The target is an Algoriphagus transcriptional regulator of the XRE family with a cupin sensor, possibly just one domain of that protein.

Target sequence: MEHEVIVQISNKIKSIRKEKNLTLQDIADRAGVTKGLISQIENSRTIPSLLVLIQIIQALEVDLDSFFAELSRYSQETKIIVQRKSDYERFEKEPASGYEYFRIFTKKMGQSTIDIVLLEIQPGSTRDFVQTEAFEYKFIISGSVKYVFRDQEIVLNAGDSLLFDGRLEHNPVNEGEVPVQMLVVYFFEQKR

Starting minibinder sequence: MSEEAEELYEELYELSKSSSDLAKIIYEFVKIYYDALKKGKGDIVTEEDLIKVMKSFLKILKNQ

Co-folded model of the target and the binder:
Amino acid sequence: MEHEVIVQISNKIKSIRKEKNLTLQDIADRAGVTKGLISQIENSRTIPSLLVLIQIIQALEVDLDSFFAELSRYSQETKIIVQRKSDYERFEKEPASGYEYFRIFTKKMGQSTIDIVLLEIQPGSTRDFVQTEAFEYKFIISGSVKYVFRDQEIVLNAGDSLLFDGRLEHNPVNEGEVPVQMLVVYFFEQKR
Amino acid sequence: MSEEAEELYEELYELSKSSSDLAKIIYEFVKIYYDALKKGKGDIVTEEDLIKVMKSFLKILKNQ
């Protein structure tokens, strides 16, 4: 869609200007336009005339070919993230035998931080109730787990999922004879 | 619109069908102003300016 290219161009203009420590007024003076117009263009609020856009790129002292080559590389590199199983990082969440946590990745997305984890629970493992300052999504990959809350218990089998407010006291228990594997997504609120 | 502008635009379109990401993003950029020119939006783009820009992009793409 054409408007997506304009957003990419606007973002690149702003990025180059800041990298070179140039103000909006500096670019406006060089390009022969108002500071207000530069601001509107950088925020994708207007489509500039072709001549004005070329004058802005020239004011940034960047070749037209270099400008567009960088757009094509940047757009590709930010769209796809691959995490290989060999790169998962084991970490200790609680001092509890039989509960093994492997971080897949952590990413800020809008107002939230998303932490994606593989949790493996060995048969017969026990621990106390826990709380986490996050909403938690669980997807059971294999095995059968019992989620214990203060006032109820929920059994989940492979393919089942659960979403809950992690501030509720909870504990996953493996009463079976095989390891439980589950995908866990934590949704942390980052701003206070 | 002139035959020259249409021929340059068509050449950019044909290059955009290649696997070159640069050619694709250049075409998408030019298309915004080509469409504006076809609608008579002379305040956004003149035919003279678009022809100059298309020639510059074609030179860049052909010297790869």
């Amino acid at each position: 869609m054409e408007h997506e290219v304009i957003v990419q161009i606007s973002n690149k203009i702003k990025s180059i200007r800041k990298e070179k420590n140039l103000t909006l007024q500096d670019i406006a003076d060089r390009a022969g336009v108002t500071k207000g117009l530069i601001s509107q263009i950088e925020n994708s609020r207007t489509i500039p005339s072709l001549l004005v856009l070329i004058q802005i790129i020239q004011a940034l002292e960047v070749d037209l070919d270099s400008f567009f080559a960088e757009l094509s590389r940047y757009s590709q590199e930010t769209k796809i993230i691959v995490q290989r199983k060999s790169d998962y990082e084991r970490f200790e969440k609680e001092p509890a035998s039989g509960y093994e946590y492997f971080r897949i990745f952590t990413k800020k997305m809008g107002q939230s931080t998303i932490d994606i984890v593989l949790l493996e629970i060995q048969p017969g493992s026990t621990r106390d109730f826990v709380q986490t300052e996050a909403f938690e999504y669980k997807f059971i990959i294999s095995g059968s787990v019992k989620y214990v809350f203060r006032d109820q218990e929920i059994v989940l089998n492979a393919g089942d999922s659960l979403l809950f407010d992690g501030r509720l006291e909870h504990n996953p228990v493996n009463e079976g004879e095989v390891p439980v594997q589950m995908l866990v997504v934590y949704f942390f609120e980052q701003k206070r | 619109m002139s035959e020259e502008a249409e021929e340059l635009y068509e050449e950019l379109y044909e290059l955009s069908k290649s696997s070159s990401d640069l050619a694709k993003i250049i075409y998408e950029f030019v298309k915004i102003y080509y469409d504006a020119l076809k609608k008579g939006k002379g305040d956004i783009v003149t035919e003279e300016d678009l022809i100059k820009v298309m020639k510059s992009f074609l030179k860049i793409l052909k010297n790869q």

All structures and effects described here are a model's predictions, and none has been verified by experiment.

## Design 1: D21R+I32N+D35F

D21R+I32N+D35F was evaluated for its predicted effect on binding, and the call was strongly unfavorable. All three sites lay on the binder's second helix. Asp21 had hydrogen-bonded to target Gln76, whereas arginine rested against Ser72. Ile32 had packed against target Ile6, which asparagine only grazed. Phe35 removed a negative charge near target Glu2 but found no stable partner, and binder Tyr33 lost target Ile47. Weaker nonpolar packing may have outweighed any relief from charge repulsion.

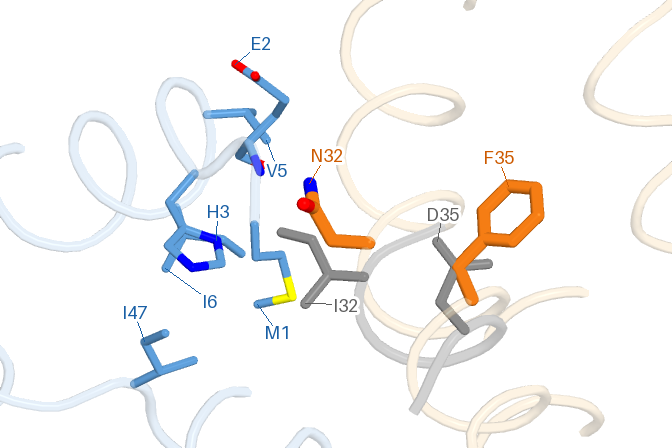
I32N and D35F near target Glu2, Val5, Ile6 and Ile47, with old side chains gray, new ones orange and target residues blue. Throughout, dashed lines are the polar contacts of just the one model drawn; the text counts only contacts that most of the models share.

## Design 2: E28D+K31R

As for E28D+K31R, the binder ended up with better predicted binding. On helix 2, the shorter Asp28 kept glutamate's contact with target Val5 and added a salt bridge to Lys108. Lys31 had lacked a steady partner, but arginine lay against target Lys191. Both mutations preserved charge, so the gain probably came from how the side chains were placed. This design became the current lead.

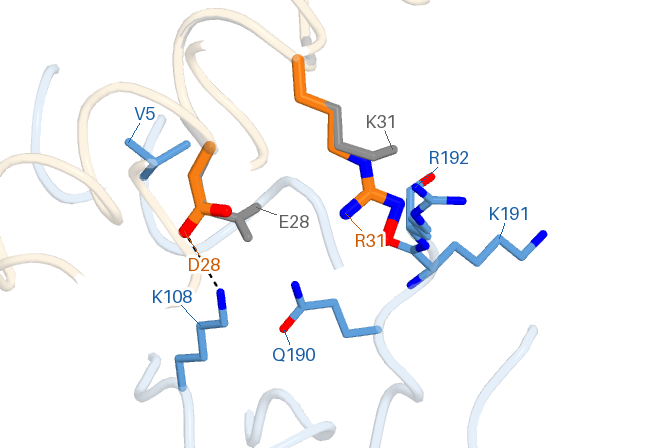
E28D and K31R with target Val5, Lys108 and Lys191, the old binder superimposed on the new pose.

## Design 3: L22Q+D28V

Our model estimated that L22Q+D28V diminished binding. Leu22, on helix 2, had packed against target Phe68, while the polar glutamine met Ala69 instead. Val28 touched target Met1, Glu2 and Val5 but could not form the salt bridge to Lys108. A new bridge from binder Arg31 to target Glu2 apparently did not compensate for these losses.

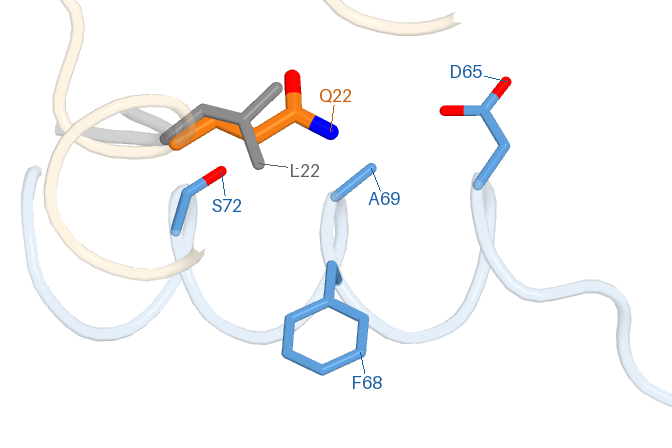
L22Q beside target Asp65, Phe68, Ala69 and Ser72.

## Design 4: E10Q+L22F+I60P

Given E10Q+L22F+I60P, the variant was expected to fall short of the current lead. Position 10, on helix 1, lost its faint contact with target Arg192. Phe22 kept target Phe68 and added Ala69, but on helix 3, Pro60 barely reached target Asp65, against which isoleucine had packed. Proline also lacks the backbone NH needed for hydrogen bonding within a helix, so it may have unsettled this end of the binder.

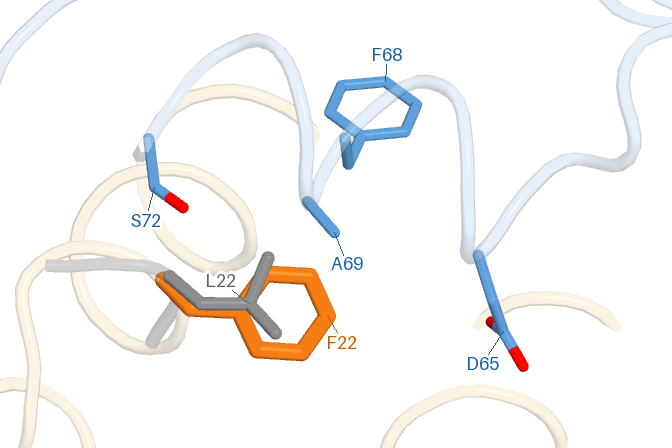
L22F with target Phe68, Ala69 and their neighbors.

## Design 5: D49Y+L50I

The computed call on D49Y+L50I was strongly unfavorable. On helix 3, Tyr49 packed against target Leu50 and Leu51, which aspartate had only brushed. Binder position 50 still touched target Leu50 as isoleucine. Farther away, binder Ile25 lost target Phe68. That loss hinted at a shifted fit, but the local contacts did not explain so large a decline.

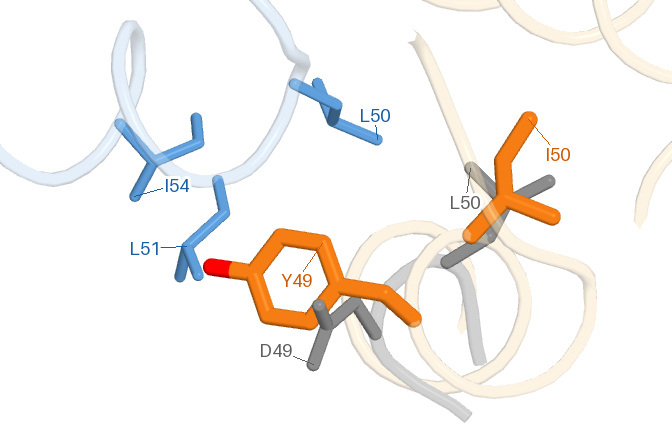
D49Y and L50I facing target Leu50, Leu51 and Ile54.

## Design 6: F29W+I32L

With F29W+I32L, modelled binding ended up far worse. Phe29, in the middle of helix 2, had sat among target Ile9, Leu50, Leu53 and Phe68. Tryptophan kept these and added Val5, while Leu32 left target Ile6 for Met1, Glu2 and Ile47. The backbone of binder Leu22 gained a hydrogen bond to target Ser72, but binder Ile25 lost Phe68. The larger ring may have crowded this hydrophobic patch, although the change at 32 could also have been responsible.

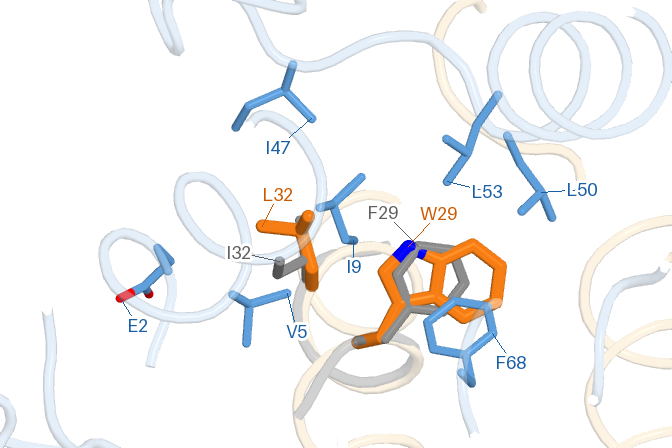
F29W and I32L among target Val5, Ile9, Ile47, Leu50, Leu53 and Phe68.

## Design 7: D21N+L50R

Our model estimated that D21N+L50R sharply diminished binding. In the current lead, Asp21 lay against target Gln76, and the binder's Leu50 against the target's Leu50. The variant could not be placed on the target with confidence, so its contacts were unknown. Putting a charged arginine at a nonpolar site was a plausible cause.

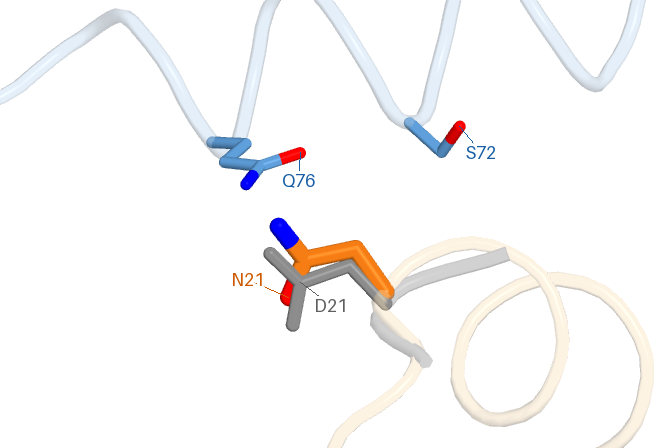
D21N near target Ser72 and Gln76, with the variant overlaid on the earlier design's pose.

## Design 8: L22I+I25F

L22I+I25F was expected to leave the binder behind the current lead. Ile22 retained target Phe68 and added Ala69. On the next helical turn, Phe25 kept isoleucine's partners, target Phe68, Leu71 and Ser72, and extended to Val5 and Ile9. Target Val5 also gained binder Phe29 but lost Asp28. Broader contact did not mean a better fit, perhaps because the rigid ring displaced its neighbors.

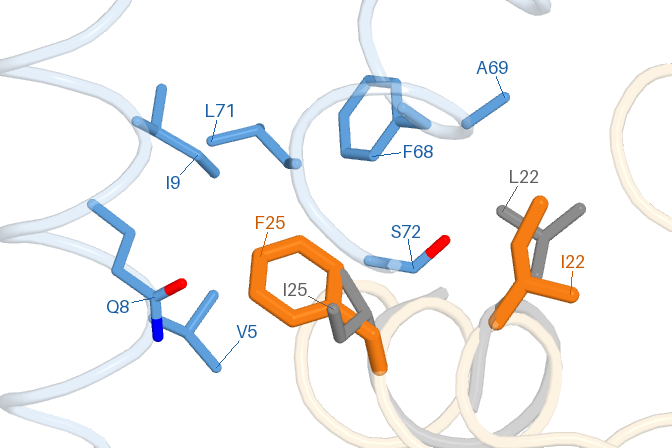
I25F and L22I against target Val5, Ile9, Phe68, Ala69, Leu71 and Ser72.

## Design 9: Y13L+D21N+L22R

Y13L+D21N+L22R was evaluated next, and the prediction was unfavorable. Tyr13, on helix 1, had packed against target Arg192, but leucine made no lasting contact. Asn21 gave up target Gln76 and barely met Ser72. Arg22 formed a salt bridge to target Asp65 while touching Phe68 and Ala69. The new ion pair may have been worth less than the packing lost at 13 and 21.

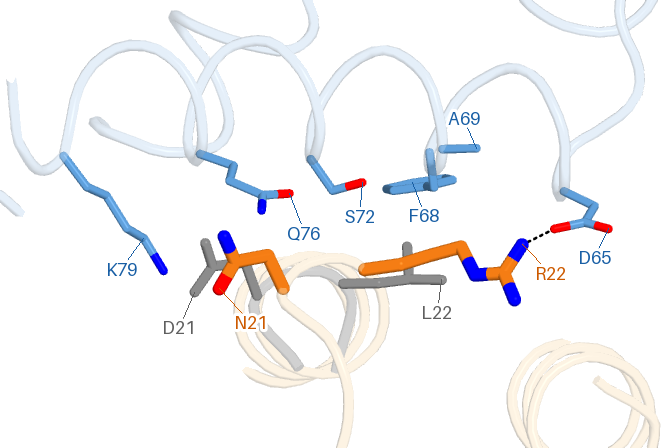
D21N and L22R near target Asp65, Phe68, Ala69, Ser72 and Gln76.

## Design 10: Y13W+Y33W

As for Y13W+Y33W, the binder ended up with much worse predicted binding. Trp13 preserved the contact with target Arg192. Tyr33, on helix 2, had hydrogen-bonded to the backbone of target Pro48 while resting on Ser49 and Leu50. Tryptophan covered target Ile47 through Leu50 but lost that bond. Binder Phe29 gained target Ile54 and binder Ile44 gained Ser49, while the two Leu50 side chains separated. Tyrosine's hydroxyl probably supplied an anchor that extra surface could not replace.

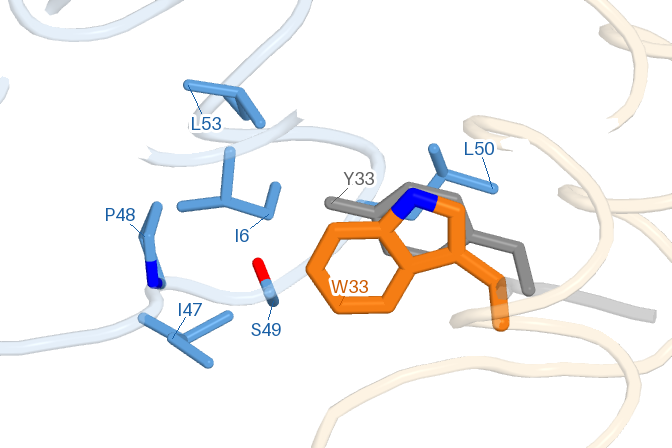
Y33W beside target Ile47, Pro48, Ser49 and Leu50.

## Design 11: Y13Q+L50F

The model estimated that Y13Q+L50F weakened binding. Gln13 lost tyrosine's contact with target Arg192. Despite its size, binder Phe50 only skimmed target Leu50, and binder Ile25 came away from target Phe68. The aromatic ring may have fitted less well than leucine, though its effect could not be separated from the loss at 13.

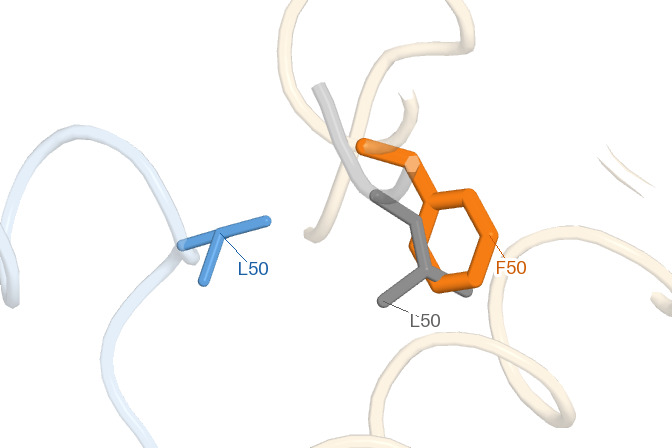
L50F on the binder opposite Leu50 of the target.

## Design 12: D28W+F57V

Given D28W+F57V, predicted binding fell far short of the current lead. Asp28 had engaged target Val5 and Lys108, and Phe57, on helix 3, had packed against target Leu64 and Phe68. No reliable pose emerged for the variant. Tryptophan removed the charge needed for the salt bridge, and valine was probably too short to fill the space left by phenylalanine.

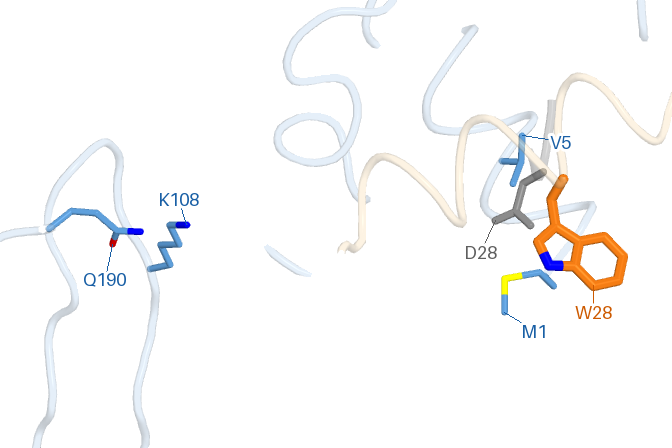
D28W near target Met1, Val5, Lys108 and Gln190.

## Design 13: I25L+I44M

For I25L+I44M, the computed call was favorable. Leu25 kept target Phe68, Leu71 and Ser72 and also reached Val5. In the loop between helices 2 and 3, Met44 preserved the backbone-to-backbone hydrogen bond with target Leu50 and added packing against Ile47. The backbone of binder Leu22 also bonded to target Ser72. Both new side chains lacked isoleucine's branch near the backbone, which may have helped them reach additional nonpolar surface. This design became the current lead.

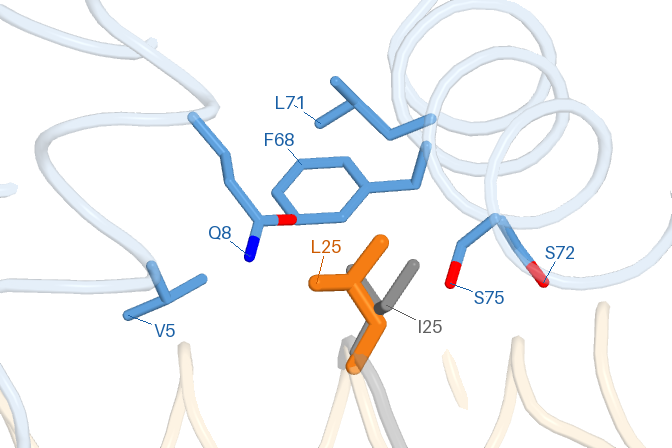
I25L among target Val5, Phe68, Leu71 and Ser72.

## Design 14: L25Q+V45A

With L25Q+V45A, the binder was predicted to bind far worse. Gln25 abandoned target Phe68, Leu71 and Ser72, making only glancing contact with Val5 and Gln8. Binder Leu22 lost both its packing and its hydrogen bond with target Ser72. In the loop, Ala45 still touched target Leu50 as valine had. The likelier culprit was therefore the polar amide at 25, a poor match for the largely hydrophobic surface opposite.

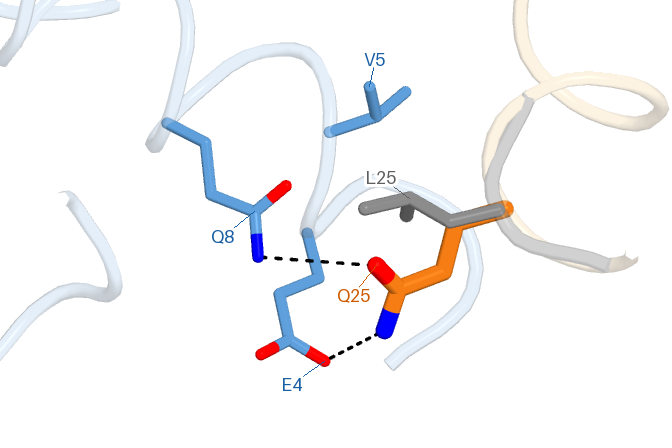
L25Q near target Glu4, Val5 and Gln8, the old binder superimposed on the new pose.

## Design 15: D28Y+F29V

Our model estimated that D28Y+F29V reduced binding. Tyr28 lay against target Met1 and Val5 without the salt bridge to Lys108. Val29 retained only target Phe68, giving up Ile9, Leu50 and Leu53. Binder Tyr33 picked up target Leu53 and binder Met44 picked up Ser49, but the hydrogen bond from binder Leu22 to target Ser72 disappeared. Valine probably left the center of the interface underfilled.

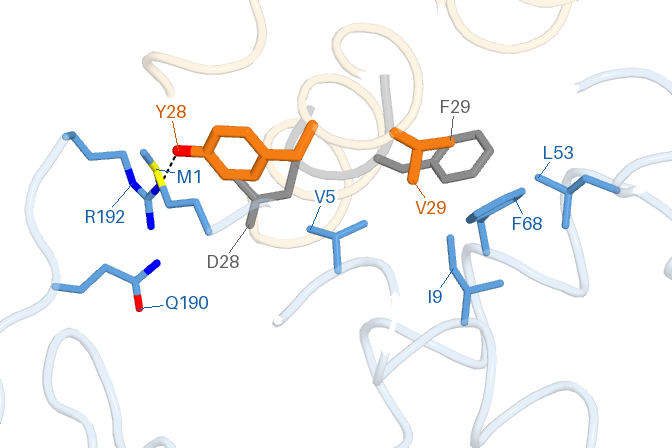
F29V and D28Y with target Met1, Val5, Ile9, Leu53 and Phe68.

## Design 16: D21P+F29L+V53F

Given D21P+F29L+V53F, the variant was expected to surpass the current lead. Pro21 kept target Gln76 and added Ser72, and it sat near the start of helix 2, where proline is usually tolerated. Leu29 retained target Ile9, Leu53 and Phe68 but released Leu50. On helix 3, Val53 had touched only target Leu50, whereas phenylalanine also reached Leu64 and Phe68.

Binder Arg31, Ile32 and Phe57 gained target Arg192, Ile47 and Asp65, respectively. The hydrogen bond from binder Leu22 and the contact between the two Leu50 residues were lost. Shrinking position 29 while enlarging 53 may have distributed bulk better around target Phe68, though no mutation was tested alone. All three were carried forward in the new lead.

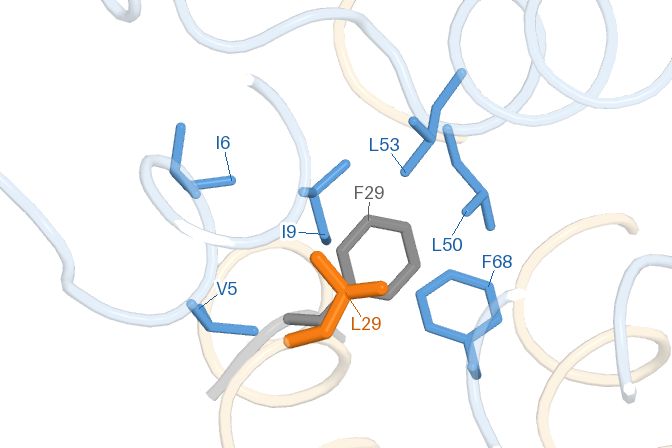
F29L among target Ile9, Leu50, Leu53 and Phe68.

## Design 17: K24R+L25M

K24R+L25M was evaluated for its predicted effect on binding, and the call was neutral. Lys24, on helix 2, had scarcely touched target Gln76, and arginine found no steady partner. Met25 lost target Val5 but kept Phe68, Leu71 and Ser72, suggesting that another flexible hydrophobic side chain of similar size could serve here. The current lead was retained.

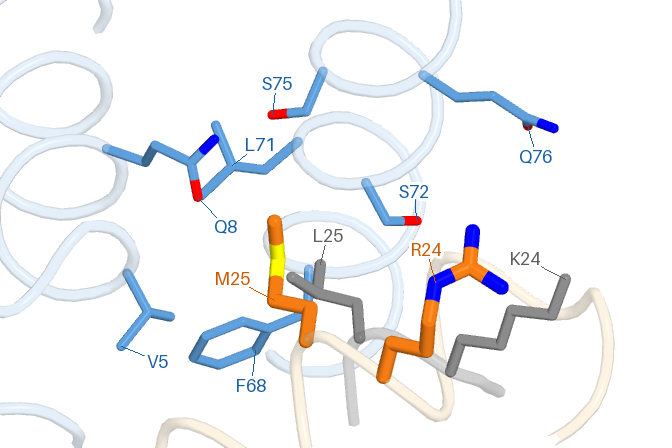
L25M and K24R near target Val5, Phe68, Leu71, Ser72 and Gln76.

## Design 18: L25A+I32L

As for L25A+I32L, modelled binding ended up much worse. Ala25 reached only target Leu71, and Leu32 kept target Ile6 and Ile47 but lost His3. Binder Pro21, Ile26 and Arg31 lost target Ser72, Phe68 and Arg192, respectively, although Arg31 formed a salt bridge with Glu2. A gap left by alanine may have loosened the packing along helix 2, with the change at 32 possibly contributing.

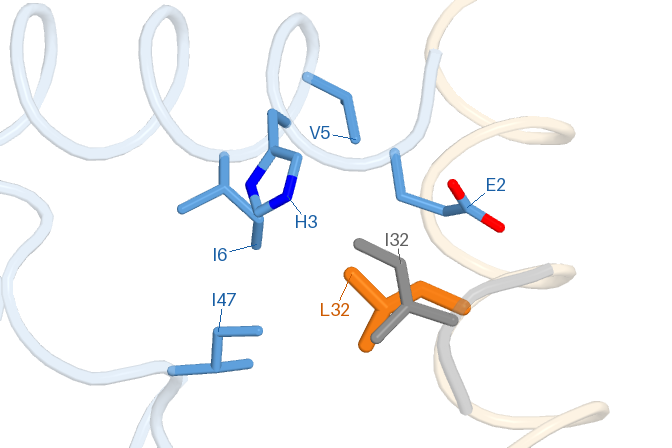
I32L beside target His3, Ile6 and Ile47.

## What this target wants from a binder

The best overall was design 16, which carried D21P+I25L+E28D+F29L+K31R+I44M+V53F. It had a confidently modelled interface and was predicted to bind far better than the starting design.

Final sequence: MSEEAEELYEELYELSKSSSPLAKLIYDLVRIYYDALKKGKGDMVTEEDLIKFMKSFLKILKNQ

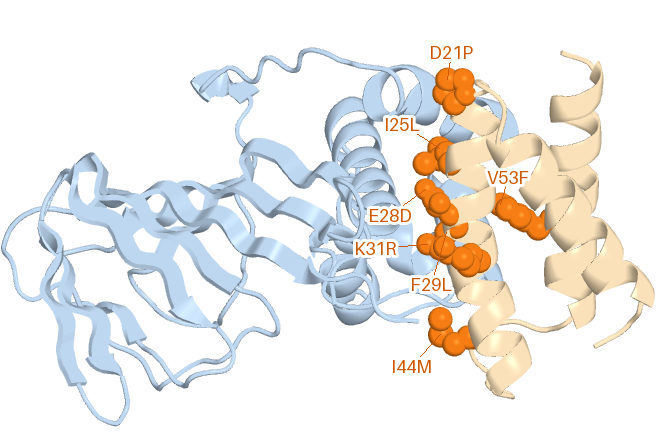
The final complex, with the target pale blue, the binder pale orange and side chains that differ from the start shown as orange spheres.

Because mutations always came in groups, preferences at single positions are inferences. The predictions favored a hydrophobic face centered on target Phe68, formed by binder Leu22, Leu25, Ile26 and Leu29 on helix 2 and Phe53 and Phe57 on helix 3. Medium-sized nonpolar side chains suited helix 2: leucine or methionine at 25, and leucine at 29 when paired with an aromatic ring at 53.

Around that core, the predictions favored binder Ile32 against target Ile6 and Ile47, Tyr33 for its hydrogen bond to the Pro48 backbone, and Met44 and Val45 along target Ile47 and Leu50. Binder Pro21, Arg31 and Ile60 lined the edges. Aspartate was the preferred residue at 28, although its salt bridge was not evident in the final model.

The predictions disfavored designs with alanine, glutamine or phenylalanine at binder position 25, valine or tryptophan at 29, valine at 57, or a hydrophobic residue at 28. Every design that replaced binder Tyr13, Leu22, Ile32, Tyr33 or Leu50 also fell behind. Extra bulk or a new salt bridge was no guarantee of better predicted binding, and the favored designs extended their contacts while keeping the hydrophobic packing around target Phe68 intact.